# Nanobody design against Wallemia mellicola dynein light chain

The target was dynein light chain from Wallemia mellicola.

Target sequence: MTGNSADDKPKIPKAVIKNVDMSQELQQSAIDITSNALEKYTVEKDIASFIKKEFDRVHGATWHVVVGKSFGSFVTHETNHFIYFYMGTSMAFLIFKSG

Starting nanobody (numbered sequentially, not by an antibody scheme): EVQLVESGGGLVQAGDSLRLSCTASGRTFSNSAFAWFRQAPGKEREFVSVIRWSGGSTDYADSVRGRFSISADSAKNTVYLQMNSLKPEDTAVYYCAVVRWRNGYIVIYPGGSYHWGQGTQVTVSS

Computed backbone of the complex, before any changes:
Amino acid sequence: MTGNSADDKPKIPKAVIKNVDMSQELQQSAIDITSNALEKYTVEKDIASFIKKEFDRVHGATWHVVVGKSFGSFVTHETNHFIYFYMGTSMAFLIFKSG
Amino acid sequence: EVQLVESGGGLVQAGDSLRLSCTASGRTFSNSAFAWFRQAPGKEREFVSVIRWSGGSTDYADSVRGRFSISADSAKNTVYLQMNSLKPEDTAVYYCAVVRWRNGYIVIYPGGSYHWGQGTQVTVSS
Repeated sequence: MTGNSADDKPKIPKAVIKNVDMSQELQQSAIDITSNALEKYTVEKDIASFIKKEFDRVHGATWHVVVGKSFGSFVTHETNHFIYFYMGTSMAFLIFKSG
Repeated sequence: EVQLVESGGGLVQAGDSLRLSCTASGRTFSNSAFAWFRQAPGKEREFVSVIRWSGGSTDYADSVRGRFSISADSAKNTVYLQMNSLKPEDTAVYYCAVVRWRNGYIVIYPGGSYHWGQGTQVTVSS
């Protein structure tokens, strides 16, 4: 192919789980809720707020959410209630329960 | 449960081609996708390519785009990875995995989250 990396086919969007201590059901919920948030909002704070509120509503309080392209984190979380994943090409999501 | 067997690895020279196969047996899901990953010594397992079982949509890591091609033969429950213009940097153990399509996303887990095959070694010498 004489063409280059700018091919015409859209990339398949990927959810890449990096660190997880969470049931499969909660992991699937994290992907679903985050996908919905990304459809509705572009500002990271609004995305985080939507995800946090939905997790509290569906799975019970109290969840914490961090959204961004680059951040360090160190948290104490409840067993089986932690996920760190990327969605799309560059946005990272930290979702965990504490309290 | 699904069982995955990779084959087709070997020792080749830079610039050569090689075709890997991944044969699935047991239970599969209509909304499944199949992915190739690779792991070089001392490095984390990295995504290479994915094909959606239904509809045949494909994607590739940037490092292999244009050189590698993924395809499927549903009659044989087999996914292929055609690797052209191989480079020493492509040296790794190649694994296939069944991944799920979820709310418009292919969900990619680190090792241990989905079923992996035993892997097949690809070694590219200069």

All structures and outcomes here come from computed predictions of the interface, and no affinity was measured.

## 1. N103S/Y105F/Y109F

The first round changed three residues in the nanobody's CDR3. N103 had hydrogen-bonded to the target's S35, Y105 had rested against target residues P13, K14, A15, S35 and M87, and Y109 had touched the target's I17. Predicted binding was weaker, and the starting design remained the running best.

The variant could not be placed reliably on the target, so its new contacts were unknown. Shortening the asparagine or removing either tyrosine hydroxyl could have contributed, but their effects could not be separated.

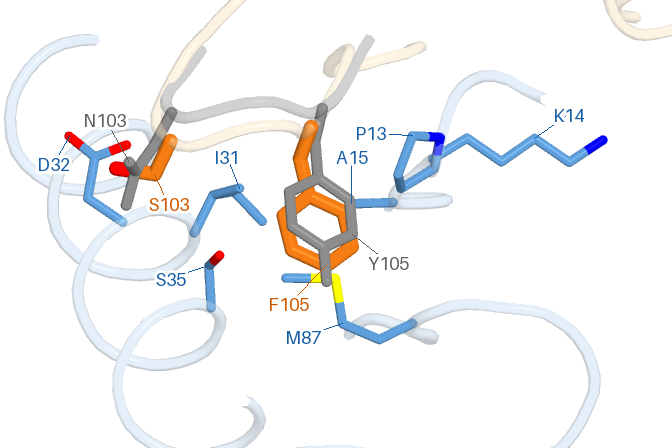
Y105F and N103S are shown near target residues P13, K14, S35 and M87, with old side chains gray, new ones orange and target residues blue. The close-ups each come from a single predicted structure, whose polar contacts are dashed; a bond that most other predictions lack is treated as absent in the text.

## 2. D59L/Y105F/P110E

In CDR2, D59 had lain against the target's K11 and I12 and hydrogen-bonded to the I12 backbone. Y105 had covered the target patch around P13 and M87, while P110 in CDR3 had touched the target's I17. This combination was expected to reduce affinity and was dropped.

Again, no dependable model of the complex emerged. Leucine could not supply aspartate's side-chain hydrogen bond, and glutamate replaced a rigid proline with a flexible, charged residue. Either might have mattered, as might Y105F, which was shared with round 1.

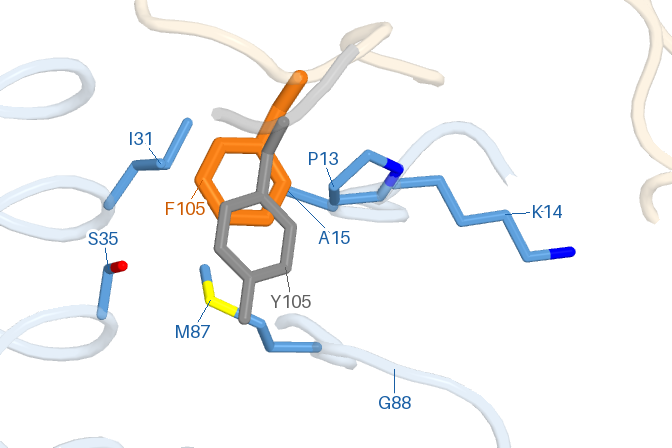
Y105F is shown with target residues P13, K14, A15, I31, S35 and M87.

## 3. R102Y/I106V/Y109D

Within CDR3, R102 had contacted Q28 and I31 on a target helix and formed a salt bridge with its D32. I106 had touched the target's I12 and made backbone hydrogen bonds with P13 and A15, and Y109 had leaned on the target's I17. Computed binding went up, and this design became the running best.

Y102 lay against Q28 without the salt bridge, while V106 and D109 kept their predecessors' contacts. Elsewhere, the nanobody's R52 reached I12, its R100 hydrogen-bonded to Q24, and its N103 switched hydrogen-bond partner from S35 to D32. The nanobody's D62 lost a salt bridge with K11, and its P110 left I17. The loop may have settled into a better fit, although no single change could be credited.

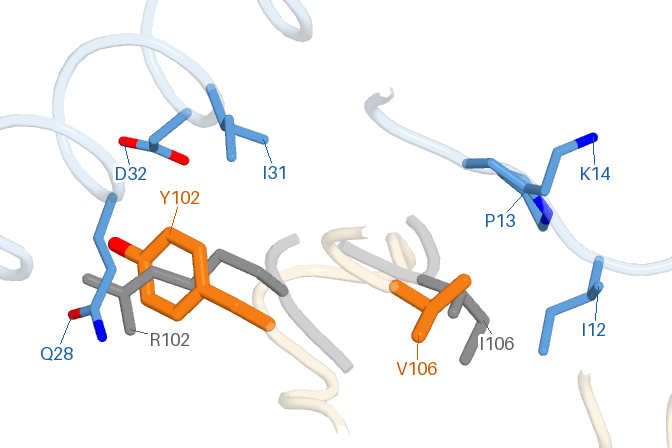
I106V and R102Y are shown with target residues I12, P13, Q28, I31 and D32.

## 4. S113N

S113, late in CDR3, had made no lasting contact with the target. With asparagine there, predicted binding was about the same, and the round 3 design was kept. N113 also stayed clear of the target, so this exchange of polar residues probably had little to act on.

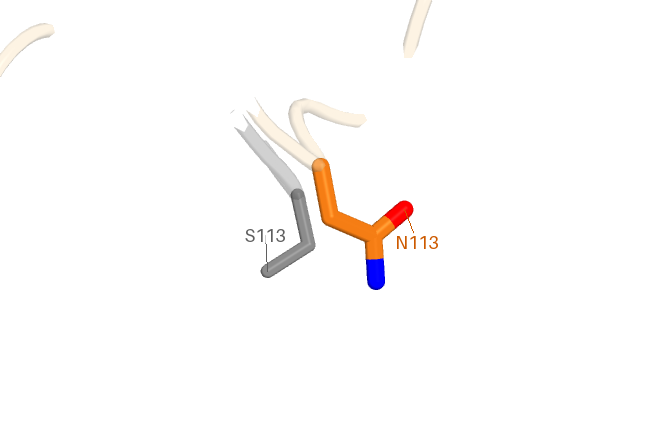
S113N is shown, with no target residue near enough to draw.

## 5. G104K/Y105H

G104 in CDR3 had only grazed the target's P13. In the running best, its neighbor Y105 had sat against target residues P13, K14, I31, S35 and M87. The pair of changes was expected to leave affinity roughly unchanged and was not carried forward.

K104 likewise just brushed P13. H105 kept the tyrosine's contacts apart from S35, and the nanobody's N103 lost its hydrogen bond to the target's D32. A smaller aromatic ring appeared able to cover most of the same patch.

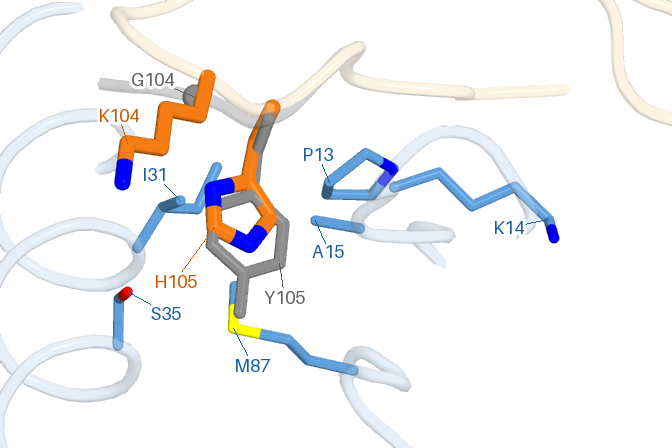
Y105H and G104K are shown near target residues P13, K14, I31, S35 and M87.

## 6. V106S

The side chain of V106 in CDR3 had packed against the target's I12, while its backbone paired with P13 and A15. The serine variant was expected to be a much weaker binder, so valine stayed.

The prediction no longer settled on a trustworthy binding arrangement. Isoleucine and valine, which had both supported this pairing, are hydrophobic, beta-branched residues that favor an extended backbone. Serine probably gave up both the nonpolar contact with I12 and some of that conformational preference.

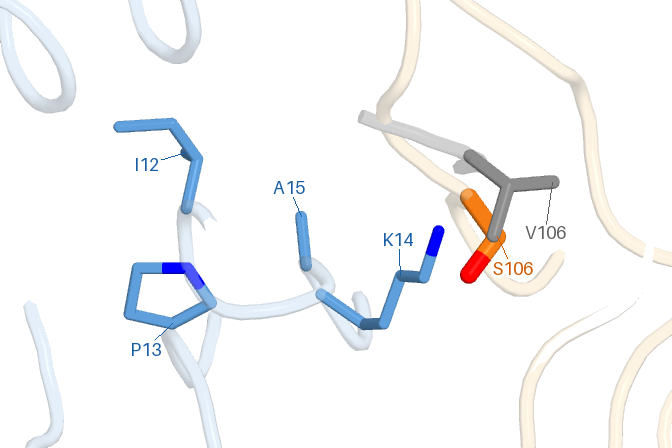
V106S is shown with target residues I12, P13, K14 and A15.

## 7. D109L

D109 in CDR3 had rested against the target's I17. Replacing it with leucine sent computed binding sharply down, and the round 3 design remained the running best.

No reliable placement was found, and the earlier contacts did not explain the loss, since leucine would ordinarily suit an isoleucine neighbor. Tyrosine and aspartate had both given defined interfaces, whereas leucine and, alongside other changes, phenylalanine had not. One tentative reading was that this position needed a polar group, perhaps to face solvent or support the loop.

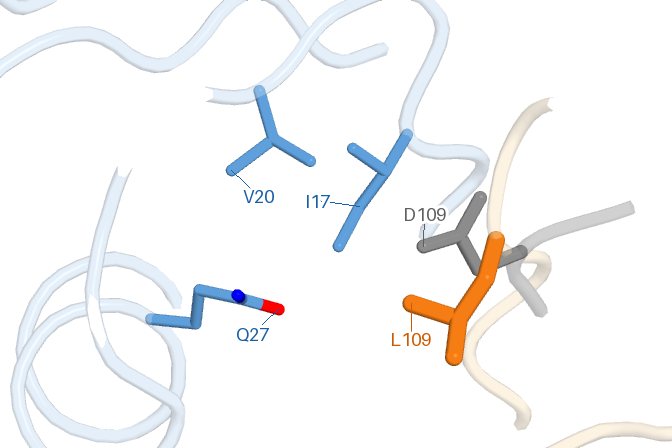
D109L is shown with target residues I17, V20 and Q27.

## 8. R52I

R52 in CDR2 had been in contact with the target's I12 since round 3. The isoleucine variant was expected to be a stronger binder and became the new running best.

I52 touched the same target residue. A compact hydrophobic side chain probably suited I12 better than a long, charged one, and removing a positive charge may also have helped beside a target segment containing K11 and K14.

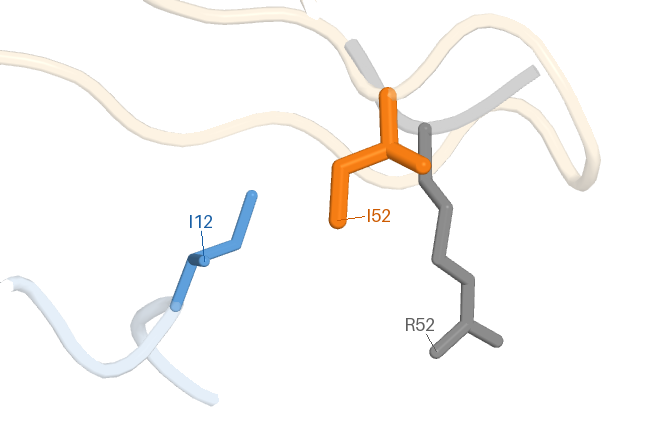
R52I is shown beside the target's I12.

## 9. Y105F

In the running best, Y105 in CDR3 had packed against target residues P13, K14, I31, S35 and M87 and had also hydrogen-bonded to S35. Predicted binding hardly moved with phenylalanine, and tyrosine was retained.

F105 preserved the packing and lost only the hydrogen bond, suggesting that the ring mattered more than the hydroxyl. That agreed with the tolerance of histidine in round 5. It also shifted suspicion toward the other changes in rounds 1 and 2, although those were made in a different background.

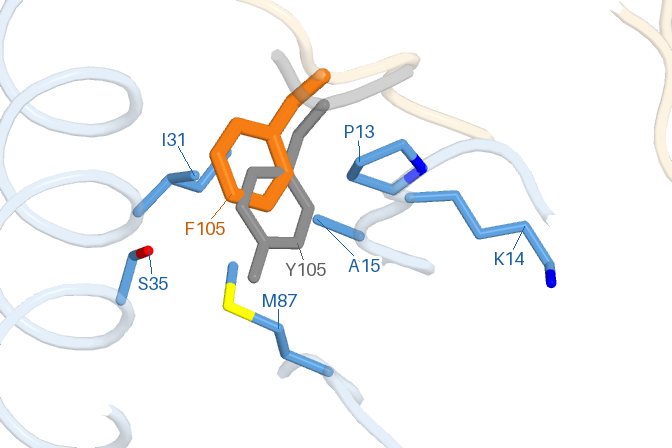
Y105F is shown among target residues P13, K14, I31, S35 and M87.

## 10. A33P/N103S

A33 in CDR1 had no consistent contact with the target, while N103 in CDR3 had hydrogen-bonded to the target's D32. Together, the changes were expected to enhance affinity greatly, and both entered the running best.

P33 remained off the interface. S103 kept the hydrogen bond and also packed against D32, and the nanobody's I108 gained contact with the target's K14. The shorter serine may have let the loop sit closer, or proline may have stiffened CDR1 in a helpful shape. Neither was tested alone, and N103S had also been part of the weaker-ranked round 1 combination, so its value may have depended on the surrounding sequence.

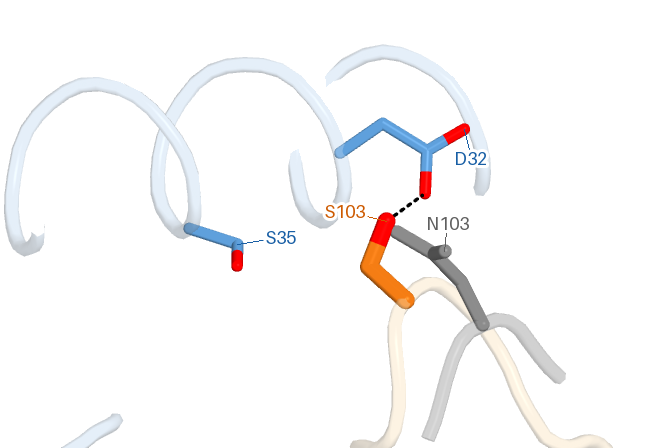
N103S is shown with target residues D32 and S35.

## 11. S32N/V99L/Y114L

None of S32 in the nanobody's CDR1 or V99 and Y114 in its CDR3 had engaged the target consistently. Computed binding stayed about level, and the round 10 design was kept. The replacements formed no steady contacts either, which probably accounted for the lack of effect.

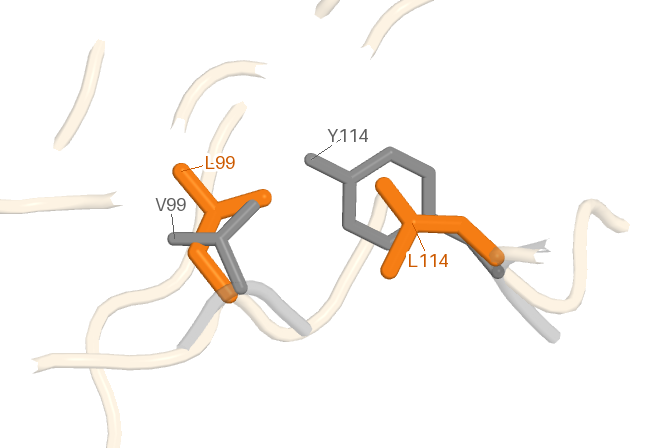
Y114L and V99L are shown, with no target residue within drawing range.

## 12. S103F

S103 in CDR3 had nestled against the target's D32 and hydrogen-bonded to it. Predicted binding was weaker with phenylalanine, so serine stayed.

F103 still touched D32 but could not make the side-chain hydrogen bond. The nanobody's Y105 lost contact with the target's S35, while its R100 gained a hydrogen bond to Q24. A bulky nonpolar ring was probably a poorer neighbor for the carboxylate than serine or asparagine. The missing bond may not have been the whole reason, since round 5 had lost it with little effect.

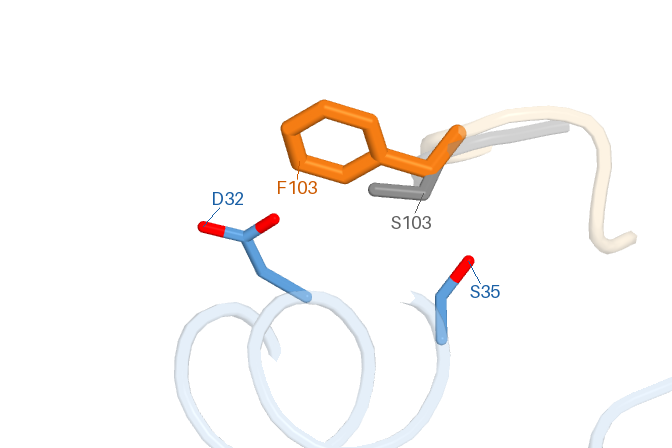
S103F is shown beside target residues D32 and S35.

## 13. F34V

F34 in CDR1 had made no sustained contact with the target. The valine variant was expected to bind about as well and was not adopted. V34 was also outside the interface, and the smaller side chain apparently did not disturb the binding loops enough to matter.

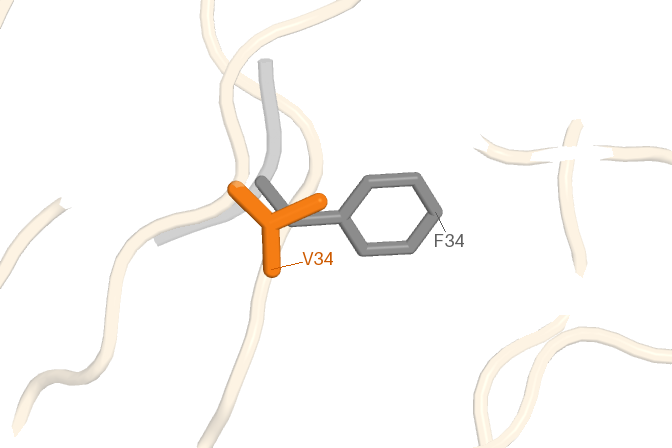
F34V is shown, with no target residue close enough to appear.

## 14. V99L/Y114L

V99 and Y114, toward opposite ends of CDR3, had both lacked stable target contacts. Changing them to leucine left predicted binding much as it was, and the running best stood. Neither leucine took hold on the target, in agreement with round 11.

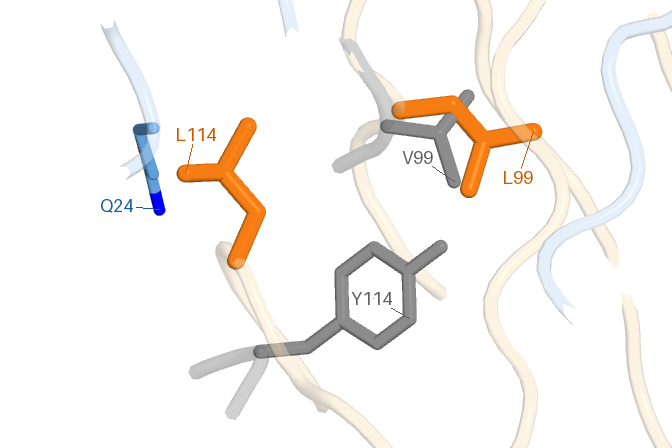
Y114L and V99L are shown with the target's Q24.

## 15. W53V/V99L

Neither W53 in CDR2 nor V99 in CDR3 had held a contact with the target. The pair was expected to have little effect on affinity and was left out. V53 and L99 made no lasting contacts, so the large tryptophan ring seemed dispensable even though it directly followed the interface residue I52.

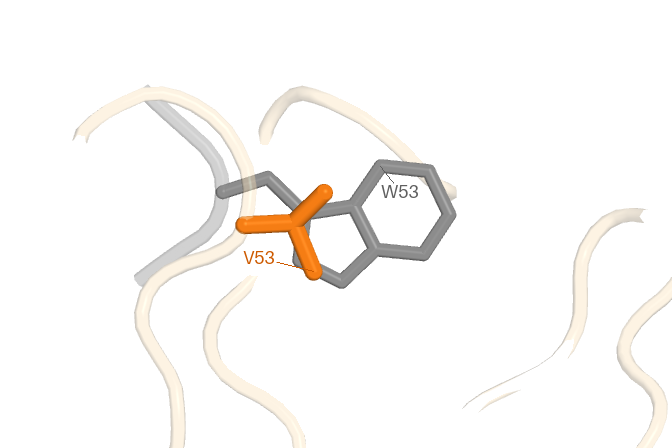
W53V is shown, without any target residue near enough to include.

## 16. Y114L

Y114 in CDR3, which had no regular partner on the target, was changed alone. Computed binding was essentially unchanged, and tyrosine remained. L114 found no partner either, suggesting that its presence in rounds 11 and 14 had not concealed a gain or loss.

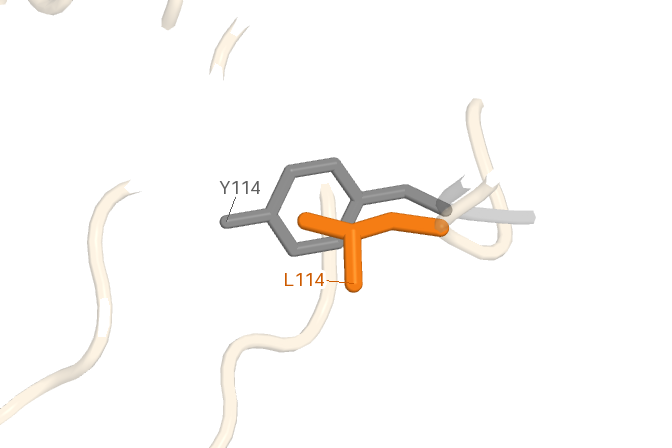
Y114L is shown, with no target residue in range of the close-up.

## 17. S32N

The nanobody's S32 in CDR1 had not touched the target with any consistency. Predicted binding was similar with asparagine, and the running best did not change. N32 also made no steady contact, so the site appeared to tolerate either polar residue.

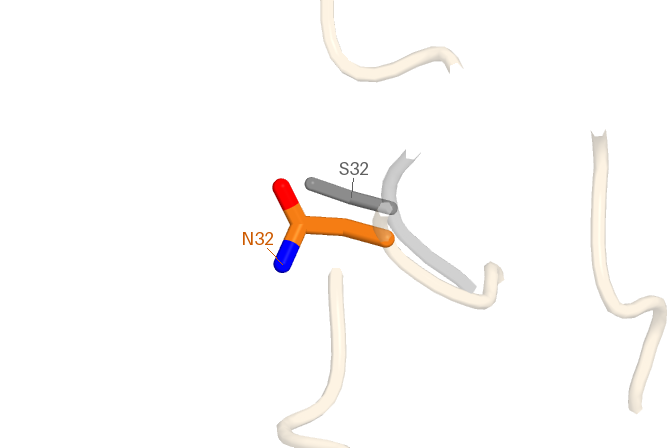
S32N is shown, with no target residue sufficiently close to draw.

## The best design and what the target favored

The best design overall came from round 10 and carried A33P/R52I/R102Y/N103S/I106V/Y109D. It had a confidently modelled interface and was expected to be a much stronger binder than the starting nanobody.

Final sequence: EVQLVESGGGLVQAGDSLRLSCTASGRTFSNSPFAWFRQAPGKEREFVSVIIWSGGSTDYADSVRGRFSISADSAKNTVYLQMNSLKPEDTAVYYCAVVRWYSGYVVIDPGGSYHWGQGTQVTVSS

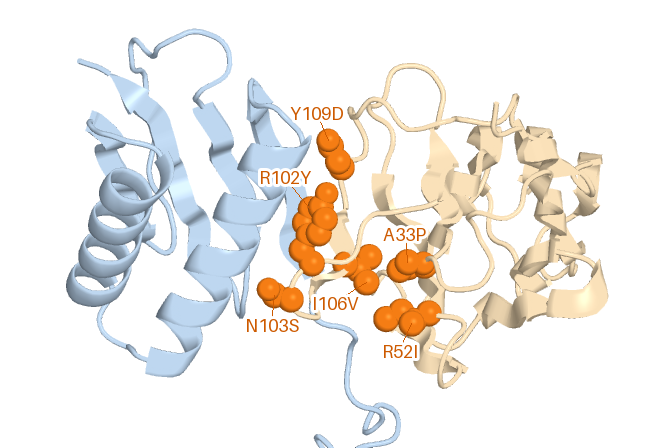
The final complex is shown with the target pale blue, the nanobody pale orange and side chains that differ from the start as orange spheres.

The predictions favored an extended CDR3 running along the target from P13 to I17. The nanobody's V106 paired backbones with P13 and A15, its I108 did so with A15 and I17, and V107 between them packed against the target's I17 and I31. Branched hydrophobic side chains suited this stretch and also nanobody position 52, which joined V106 around the target's I12. Nearby, the nanobody's F47 touched K14, and its D59 bonded to the I12 backbone and formed a salt bridge with K14, though neither was tested alone.

On the helix side, the predictions favored a small hydrogen-bond donor at nanobody position 103 facing the target's D32, and an aromatic ring at 105 over P13, K14, S35 and M87, with the hydroxyl optional. The nanobody's Y102 against Q28 and I31, D109 against I17, and P33 off the interface all arrived in beneficial combinations, so their separate gains remained uncertain.

The changes to avoid, according to the predictions, were serine at nanobody position 106, leucine at 109 and phenylalanine at 103, and isoleucine was preferred to arginine at 52. The changes tried at positions 32, 34, 53, 99, 113 and 114, none of which held a target contact, offered no predicted advantage.